# Mutating an antibody Fv against a CinA domain

The target is the CinA C-terminal domain-containing protein from Aliivibrio fischeri.

Target sequence: MLGVPEELIEAFGAVSEPVVCAMVEGALKLSRADIVVAVSGVAGPGGGTAHKPVGTVCLAWGERQGGIRTDTFWFPGDRHAIRTAAITQGLLGVWEWVCKPALA

Starting Fv, numbered sequentially along each chain: VH: QVQLVESGPGRVKPSQTLSLTCTVSGDSNKRRIYYYNWIRQPAGKELEWIGRILDFGIADYNPSLKSRVTISVDRSKNEFSLTLNSVTAADTAVYFCGRLGYYAGIAYWGQGTLVTVSS VL: AIQMTQSPSTLSASVGDRVTITCRASQDIIFNLAWYQQKPGKAPKLLIYDADTLQSGVPTRFSGSGSGTEFTLTISSLQPDDFASYYCQQTFLGYTFGRGTKVEIK

Computed backbone of the complex, before any changes:
């Protein structure tokens, strides 16, 4: 649906900044949204690796003419805590983009 | 304000490699990443998209040129470059670099540089 | 590759005329279309993106419409500054420009 190339997933994994950037592009091509946030992460209890342990979350924010910003976070806690932190961080990034564009 | 400036030789001999650099200046928000494009236009003819690159080094190319073209980025120098192999007279054109925010068209263009392929 | 068919190739018009230029995509591109103005010796200038959204600083006499495979650029009342070439570009998959429309004084 979002049009993320399979080569990108093979090269970087599904939890990666290049992949969440591609998700932002796909969402912007398919909708009239002004700002998009994409998230991919390892919420657990399984699915982690040494390089991307449980709690690893990649985020990307994008705007039609404003480019893309990406960040990678590690969040502590169980699955619920990780998912809540990821959502919170995603929403804070949107707020920052809208209200503090020089910082976003 | 964001500015893009193309640089490189104005003349390239047939069968050689065309190399151009686009220098990006005036960008105050370095936390954001963009697609950077190369576009060309032969005299009196249509615009042709050559390819684009994202700051991660991920590039897409016009299929008609893909076998001969490479685009690369050097974020530390605020530069991205074009390499076009095995040029012929048909590659004579004005070459533009441009920046877009993902899908919205190219909002920032360089002034263009003429590259002539001749012996 | 997505082909863009732009028409007409040349258009003669007078100041004050309503001008329309069309582009047809070889496949559904939803709204992913941009319009550019280009004057001789200059880089193209973005007029419209996402089929119908006016770029900042572009006069309101320019408008875009369409979705899917059929798109139109309209200049509601042609001004002397508007005699130029116009290009569409699909921004959905790769990027393909139309062949251009030259708008000339009648």
């Amino acid at each position: 649906m979002l049009g993320v190339p399979e080569e990108l997933i093979e090269a970087f994994g599904a939890v990666s900044e290049p992949v969440v950037c591609a998700m932002v592009e796909g969402a912007l091509k398919l909708s009239r949204a002004d700002i998009v946030v994409a998230v991919s992460g390892v919420a657990g209890p399984g699915g982690g690796t040494a390089h991307k342990p449980v709690g690893t979350v990649c985020l990307a924010w994008g705007e039609r003419q404003g480019g893309i910003r990406t960040d990678t976070f590690w969040f502590p806690g169980d699955r619920h805590a990780i998912r809540t932190a990821a959502i919170t961080q995603g929403l804070l990034g949107v707020w920052e983009w809208v209200c503090k564009p020089a910082l976003a | 304000q964001v500015q893009l400036v193309e640089s490189g030789p104005g003349r390239v001999k047939p069968s050689q490699t065309l190399s151009l650099t686009c220098t990006v200046s005036g960008d105050s928000n370095k936390r954001r990443i963009y697609y950077y494009n190369w576009i060309r236009q032969p005299a009196g003819k249509e615009l042709e998209w050559i390819g684009r690159i994202l700051d991660f080094g991920i590039a897409d190319y016009n299929p008609s040129l893909k076998s001969r073209v490479t685009i690369s980025v050097d974020r530390s120098k605020n530069e991205f470059s074009l390499t076009l192999n095995s040029v012929t007279a048909a590659d004579t054109a004005v070459y533009f670099c441009g920046r877009l925010g993902y899908y919205a068209g190219i909002a920032y263009w360089g002034q263009g540089t003429l590259v002539t392929v001749s012996s | 590759a997505i082909q863009m068919t732009q028409s007409p190739s040349t258009l003669s018009a007078s100041v004050g005329d309503r001008v329309t230029i069309t582009c047809r995509a070889s496949q559904d591109i939803i709204f992913n279309l941009a319009w550019y103005q280009q004057k001789p010796g200059k880089a193209p200038k973005l007029l419209i993106y996402d089929a119908d959204t006016l770029q900042s600083g572009v006069p309101t006499r320019f408008s875009g419409s369409g979705s899917g495979t059929e798109f139109t650029l309209t200049i509601s009342s042609l001004q002397p500054d508007d005699f130029a070439s116009y290009y569409c570009q699909q921004t959905f998959l790769g990027y393909t420009f139309g062949r251009g429309t030259k708008v000339e004084i009648k």

All structures and binding changes described here are a computational model's predictions, not experimental observations.

## Trial 1: VL F31L

Problem: VL F31, in CDR-L1, rests against target L30, S31 and R32. How does leucine fare in its place?

Solution: The mutant is a poorer predicted binder, so the starting design stays. Leucine reaches only target R32, and VL D50 loses its backbone hydrogen bond to that residue. The broad ring probably covers this patch more fully.

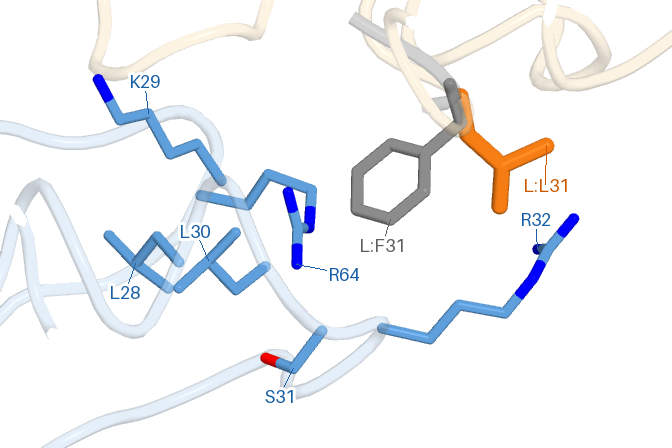
VL F31L near target L30, S31 and R32, with the old side chain gray, the new one orange and target residues blue. The close-ups each come from a single predicted structure, whose polar contacts are dashed; a bond that most other predictions lack is treated as absent in the text.

## Trial 2: VL D50Y

Problem: VL D50, in CDR-L2, makes a salt bridge with target R64 and a backbone hydrogen bond to target R32. What does tyrosine do here?

Solution: It is predicted to be damaging and is dropped. Tyrosine lies against both arginines and hydrogen-bonds to the backbone of target L28 and S31, but both original bonds disappear, along with some packing elsewhere. Negative charge seems to suit this basic patch better than bulk.

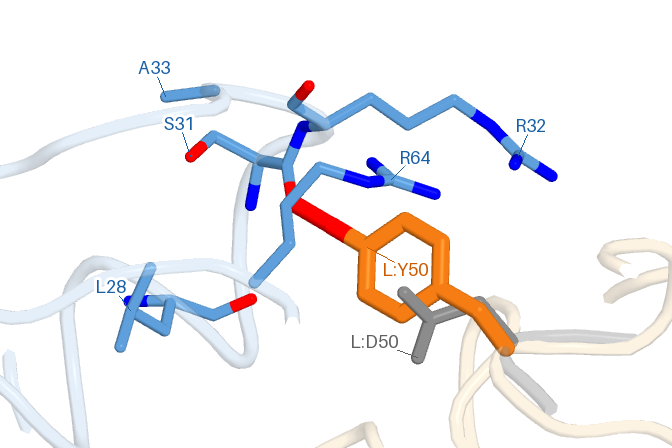
VL D50Y with target L28, S31, R32 and R64.

## Trial 3: VH Y35H

Problem: VH Y35, in CDR-H1, packs against target E25 and hydrogen-bonds to it. How does histidine compare?

Solution: Histidine gives a poorer predicted binder, and tyrosine stays. The packing survives without the hydrogen bond, perhaps because the shorter side chain cannot reach. VH R32 also loses its salt bridge with target E63, although CDR-H3 gains some packing.

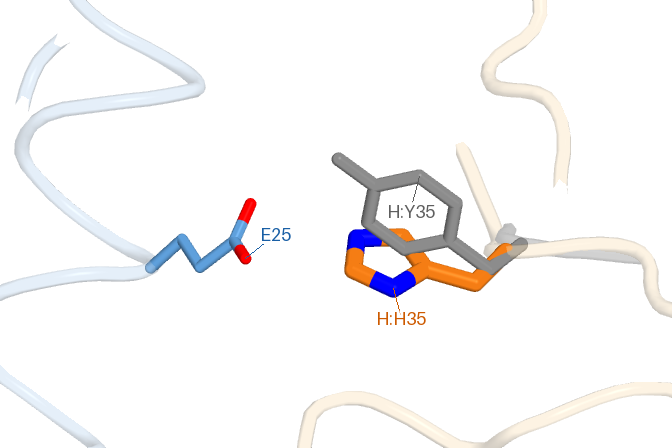
VH Y35H beside target E25.

## Trial 4: VH N29M

Problem: VH N29, in CDR-H1, hydrogen-bonds to the backbone of the target's last residue, A104. What follows from a change to methionine?

Solution: The mutation is predicted to be damaging and is not kept. Methionine finds no lasting contact, and VH R31 stops packing against target R69. The amide likely helps tether the target's tail.

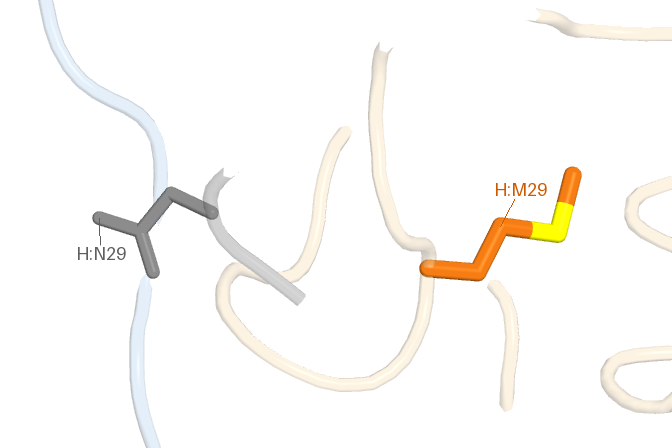
VH N29M, with the old binder laid onto the new pose and no target residue near enough to draw.

## Trial 5: VH Y102T

Problem: VH Y102, in CDR-H3, leans on target E25. What happens with threonine?

Solution: This is a better predicted binder and becomes the best design so far. Threonine packs against target L28, R64 and I68, hydrogen-bonds to the backbone of target E63 and G67, and pairs backbone to backbone with target R64. Its small size probably lets the loop settle where the hydroxyl can reach the target's main chain.

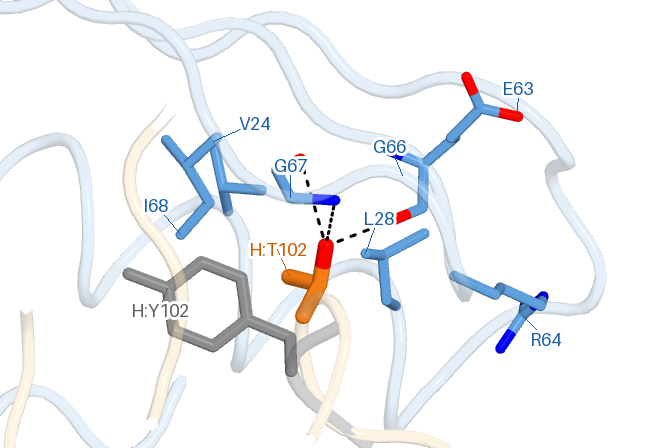
VH Y102T among target L28, E63, R64, G67 and I68.

## Trial 6: VL N32I

Problem: VL N32, in CDR-L1, hydrogen-bonds to the backbone of target K29. What is the effect of isoleucine?

Solution: It is predicted to be damaging relative to the best design so far, so asparagine remains. Isoleucine touches target K29, but its side chain cannot hydrogen-bond. CDR-H3 contacts also shift, with VH T102 losing its bonds to target E63 and G67 while others form. Either change could contribute.

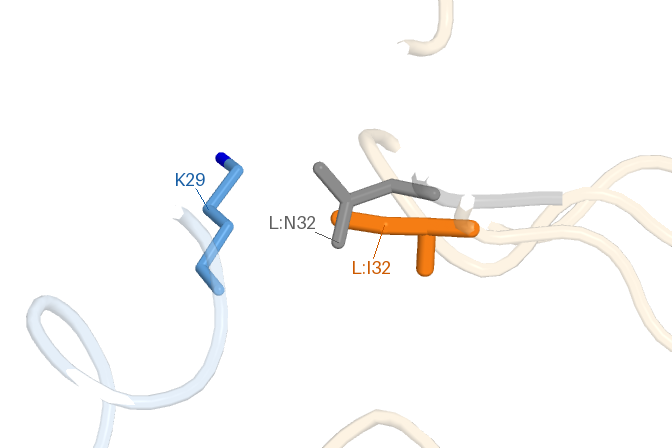
VL N32I beside target K29.

## Trial 7: VL N32F

Problem: What if the same VL N32, bonded to the backbone of target K29, becomes phenylalanine?

Solution: The result is a far poorer predicted binder and is discarded. The model cannot place it on the target reliably, so there are no contacts to interpret. The ring may simply be too large for the site.

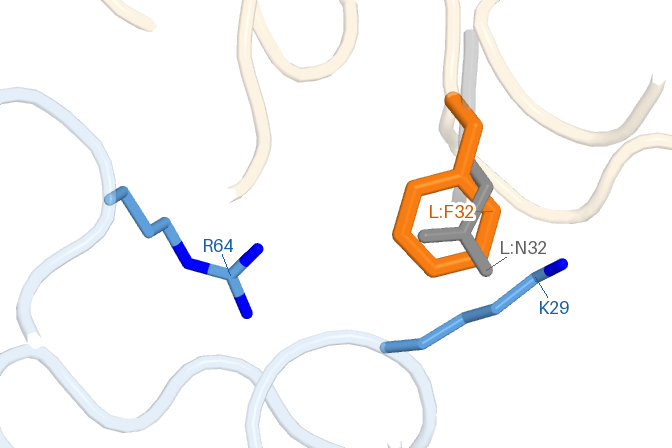
VL N32F with target K29 and R64.

## Trial 8: VH Y103D

Problem: VH Y103, in CDR-H3, now lies against target E25, L28 and K29. How does aspartate fare?

Solution: The mutation is predicted to be advantageous and joins VH Y102T in the best design so far. Aspartate forms salt bridges with target K29 and R64, hydrogen-bonds to the backbone of both, and still touches target L28. Elsewhere, VL Q55 gains a hydrogen bond to target Q65, while VL F92 and VH A104 each lose one. Pairing with the two basic residues likely outweighs repulsion from nearby target E25.

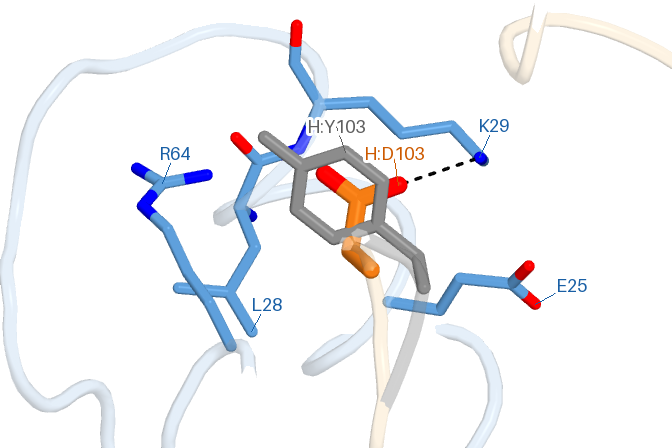
VH Y103D among target E25, L28, K29 and R64.

## Trial 9: VH R32K

Problem: VH R32, in CDR-H1, rests on target W97 and hydrogen-bonds to the backbone of target G66 and A104. What does lysine change?

Solution: Lysine makes a poorer predicted binder and is dropped. It keeps the tryptophan contact but neither hydrogen bond, and VH N29 and R31 lose their bonds to the target's tail. Arginine's branched head apparently supplies a bonding geometry that charge alone cannot.

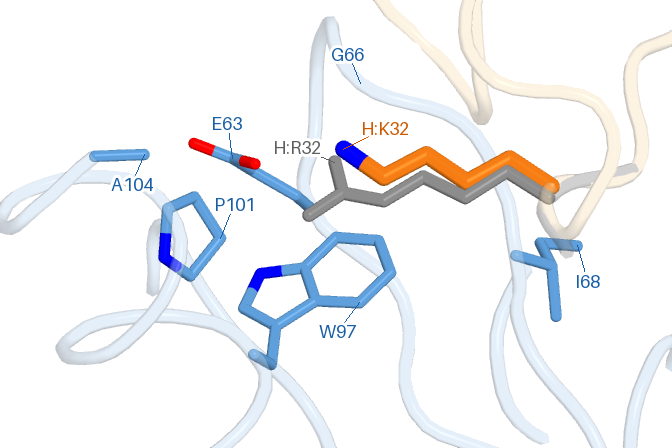
VH R32K with target E63, G66, W97 and A104.

## Trial 10: VH T102Y

Problem: VH T102 contacts target E25, L28, R64 and I68 and bonds to the backbone of target E63, R64 and G67. What does restoring tyrosine do, now that VH D103 is present?

Solution: The reversal is predicted to be severely damaging, so threonine stays. Tyrosine retains much of the packing but loses the bonds to target E63 and G67. VH D103 also loses its salt bridge with target K29 and its backbone pairing with target R64, suggesting that the ring disturbs its neighbor.

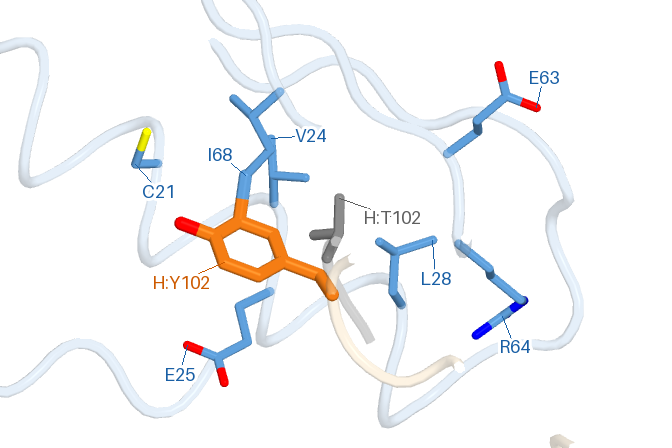
VH T102Y among target E25, L28, E63, R64 and I68.

## Trial 11: VH A104G

Problem: VH A104, in CDR-H3, sits against target R64 and Q65. What happens when glycine replaces it?

Solution: Predicted binding is about the same, and alanine is retained. Glycine only grazes target R64, and VH D103 loses its bond to the backbone of target K29. New packing between VL Y49 and target R64 may compensate.

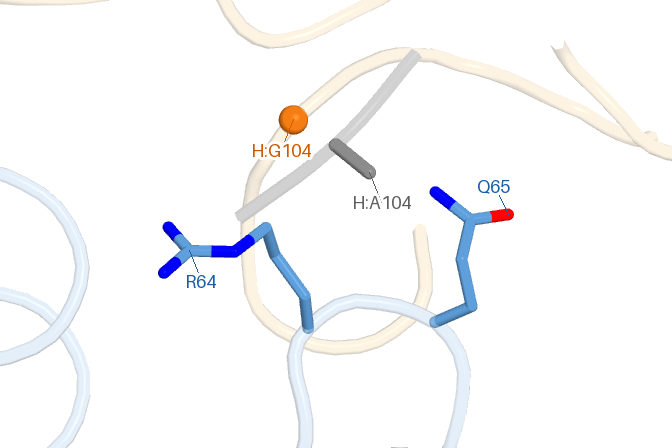
VH A104G beside target R64 and Q65.

## Trial 12: VH F56G

Problem: VH F56, in CDR-H2, covers E17, P18 and C21 on a target helix. How does glycine compare?

Solution: The mutation is predicted to be tolerated, with no clear gain, and is not carried forward. Glycine has no persistent contact with the target, which suggests that the ring brings little net benefit despite its packing.

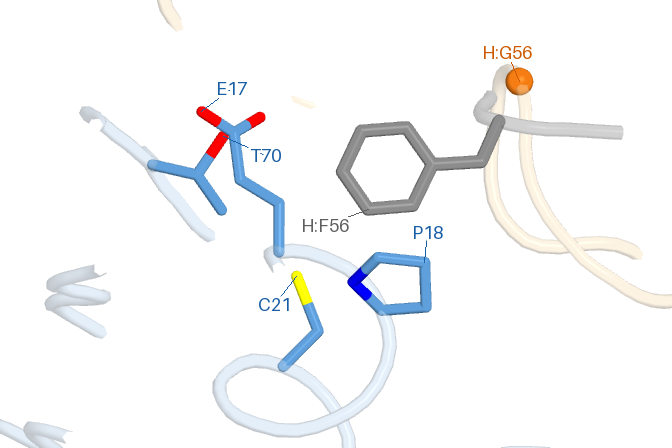
VH F56G with target E17, P18, C21 and T70.

## Trial 13: VL D52E

Problem: VL D52, in CDR-L2, forms a salt bridge with target R32. What does the longer glutamate do?

Solution: It is predicted to be neutral, so aspartate stays. The salt bridge persists, probably because the flexible side chains absorb the extra length.

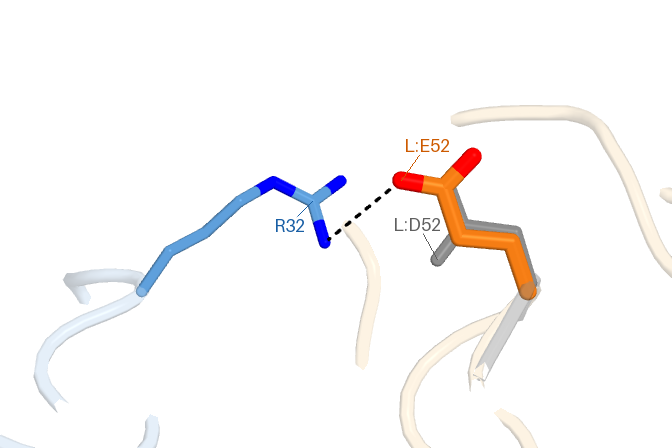
VL D52E beside target R32.

## Trial 14: VH F56L

Problem: VH F56 still packs against target E17, P18 and C21. What happens with leucine?

Solution: Leucine yields a better predicted binder, now the best design so far. It touches target E17 and P18 but not C21, so the contacts alone do not explain the gain. Possibly it fits more comfortably than the ring while keeping packing that glycine lacks.

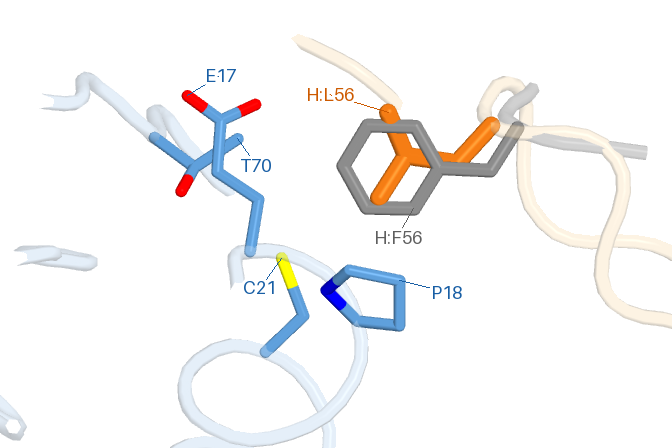
VH F56L with target E17, P18, C21 and T70.

## Trial 15: VL D52N

Problem: VL D52 pairs its charge with target R32. How does uncharged asparagine fare?

Solution: The swap is predicted to be tolerated but brings no advantage and is not adopted. A hydrogen bond to target R32 replaces the salt bridge, so a polar partner seems sufficient here.

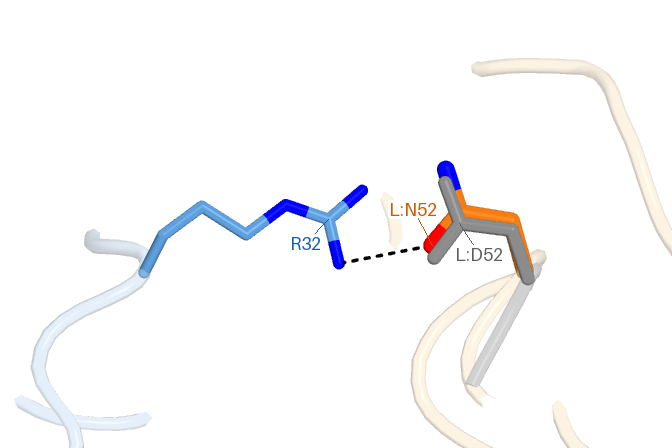
VL D52N beside target R32.

## Trial 16: VL T53A

Problem: VL T53, in CDR-L2, just brushes target R32. What is the effect of alanine?

Solution: Predicted binding hardly moves, and threonine remains. Alanine makes no stable contact, and the original one was probably too marginal to matter.

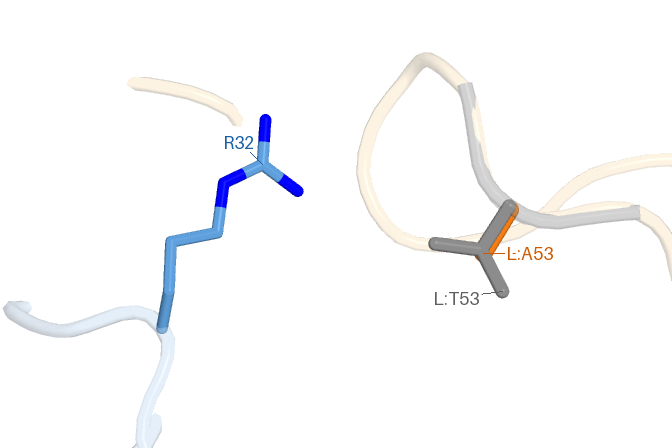
VL T53A near target R32.

## Trial 17: VH L54R

Problem: VH L54, in CDR-H2, packs against target C21. What does arginine do there?

Solution: It is predicted to be damaging and is dropped. Arginine gains a salt bridge with target E25, but VH R31 loses one with target D71. VH L56 also leaves target E17, and VH D103 loses its bond to the backbone of target K29. Accommodating the long, charged side chain seems to cost more than the new pair returns.

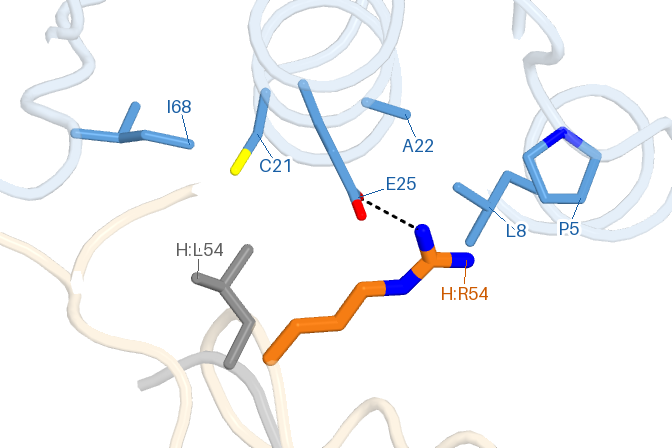
VH L54R among target L8, C21, E25 and I68.

## Trial 18: VH A107F

Problem: VH A107, in CDR-H3, makes glancing contact with target Q65. How does phenylalanine compare?

Solution: The two are similar predicted binders, so alanine stays. The ring also only skims target Q65, and VH D103 loses its bond to the backbone of target K29. The extra bulk apparently finds little to engage.

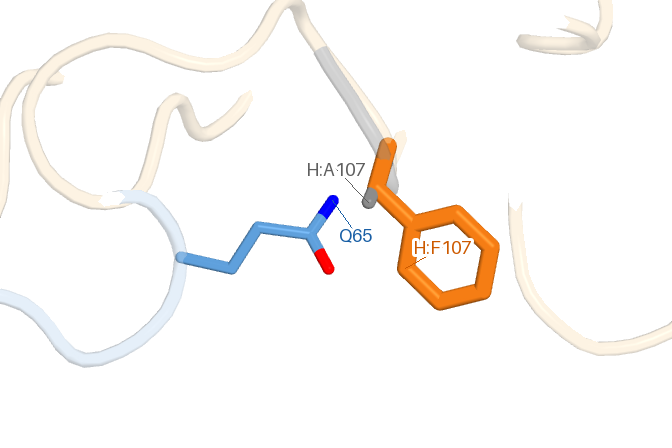
VH A107F near target Q65.

## The final design: VH Y102T, Y103D and F56L

The overall best design carries these three mutations and is a far better predicted binder than the start, with a confidently modelled interface.

Final sequence: VH: QVQLVESGPGRVKPSQTLSLTCTVSGDSNKRRIYYYNWIRQPAGKELEWIGRILDLGIADYNPSLKSRVTISVDRSKNEFSLTLNSVTAADTAVYFCGRLGTDAGIAYWGQGTLVTVSS VL: AIQMTQSPSTLSASVGDRVTITCRASQDIIFNLAWYQQKPGKAPKLLIYDADTLQSGVPTRFSGSGSGTEFTLTISSLQPDDFASYYCQQTFLGYTFGRGTKVEIK

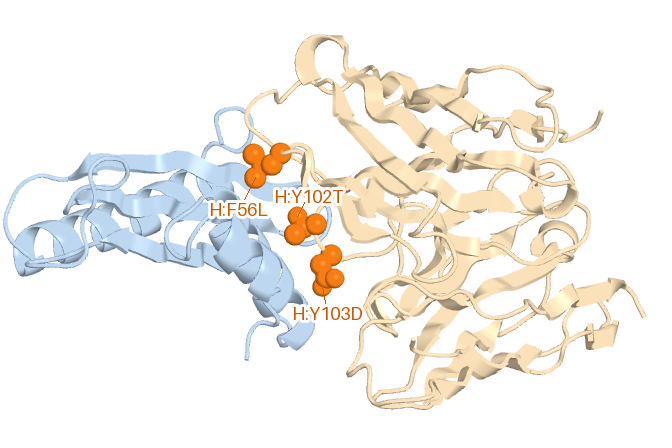
The whole final complex, with the target pale blue, the binder pale orange and the side chains that differ from the start as orange spheres.

## What this target wants from a binder

In CDR-H3, the predictions favor a small hydrogen-bonding residue, threonine, at VH 102 to meet the target backbone around E63 to G67. Beside it they favor aspartate at VH 103, bridging target K29 and R64. At VH 56, leucine is preferred to both phenylalanine and glycine, though the reason is uncertain.

They also favor keeping the side chains that bond to the target's backbone: asparagine at VH 29 and VL 32, and arginine at VH 32. Further support appears to come from the hydroxyl of VH Y35 at target E25, the ring of VL F31 across target L30 to R32, and the charge of VL D50 at target R64. VH 104, VH 107, VL 52 and VL 53 tolerate the mutations tried.

The predictions argue against large rings at VH 102 or VL 32, against trading backbone-binding amides for hydrophobic groups, and against arginine at VH 54, where a new salt bridge comes with the loss of contacts elsewhere.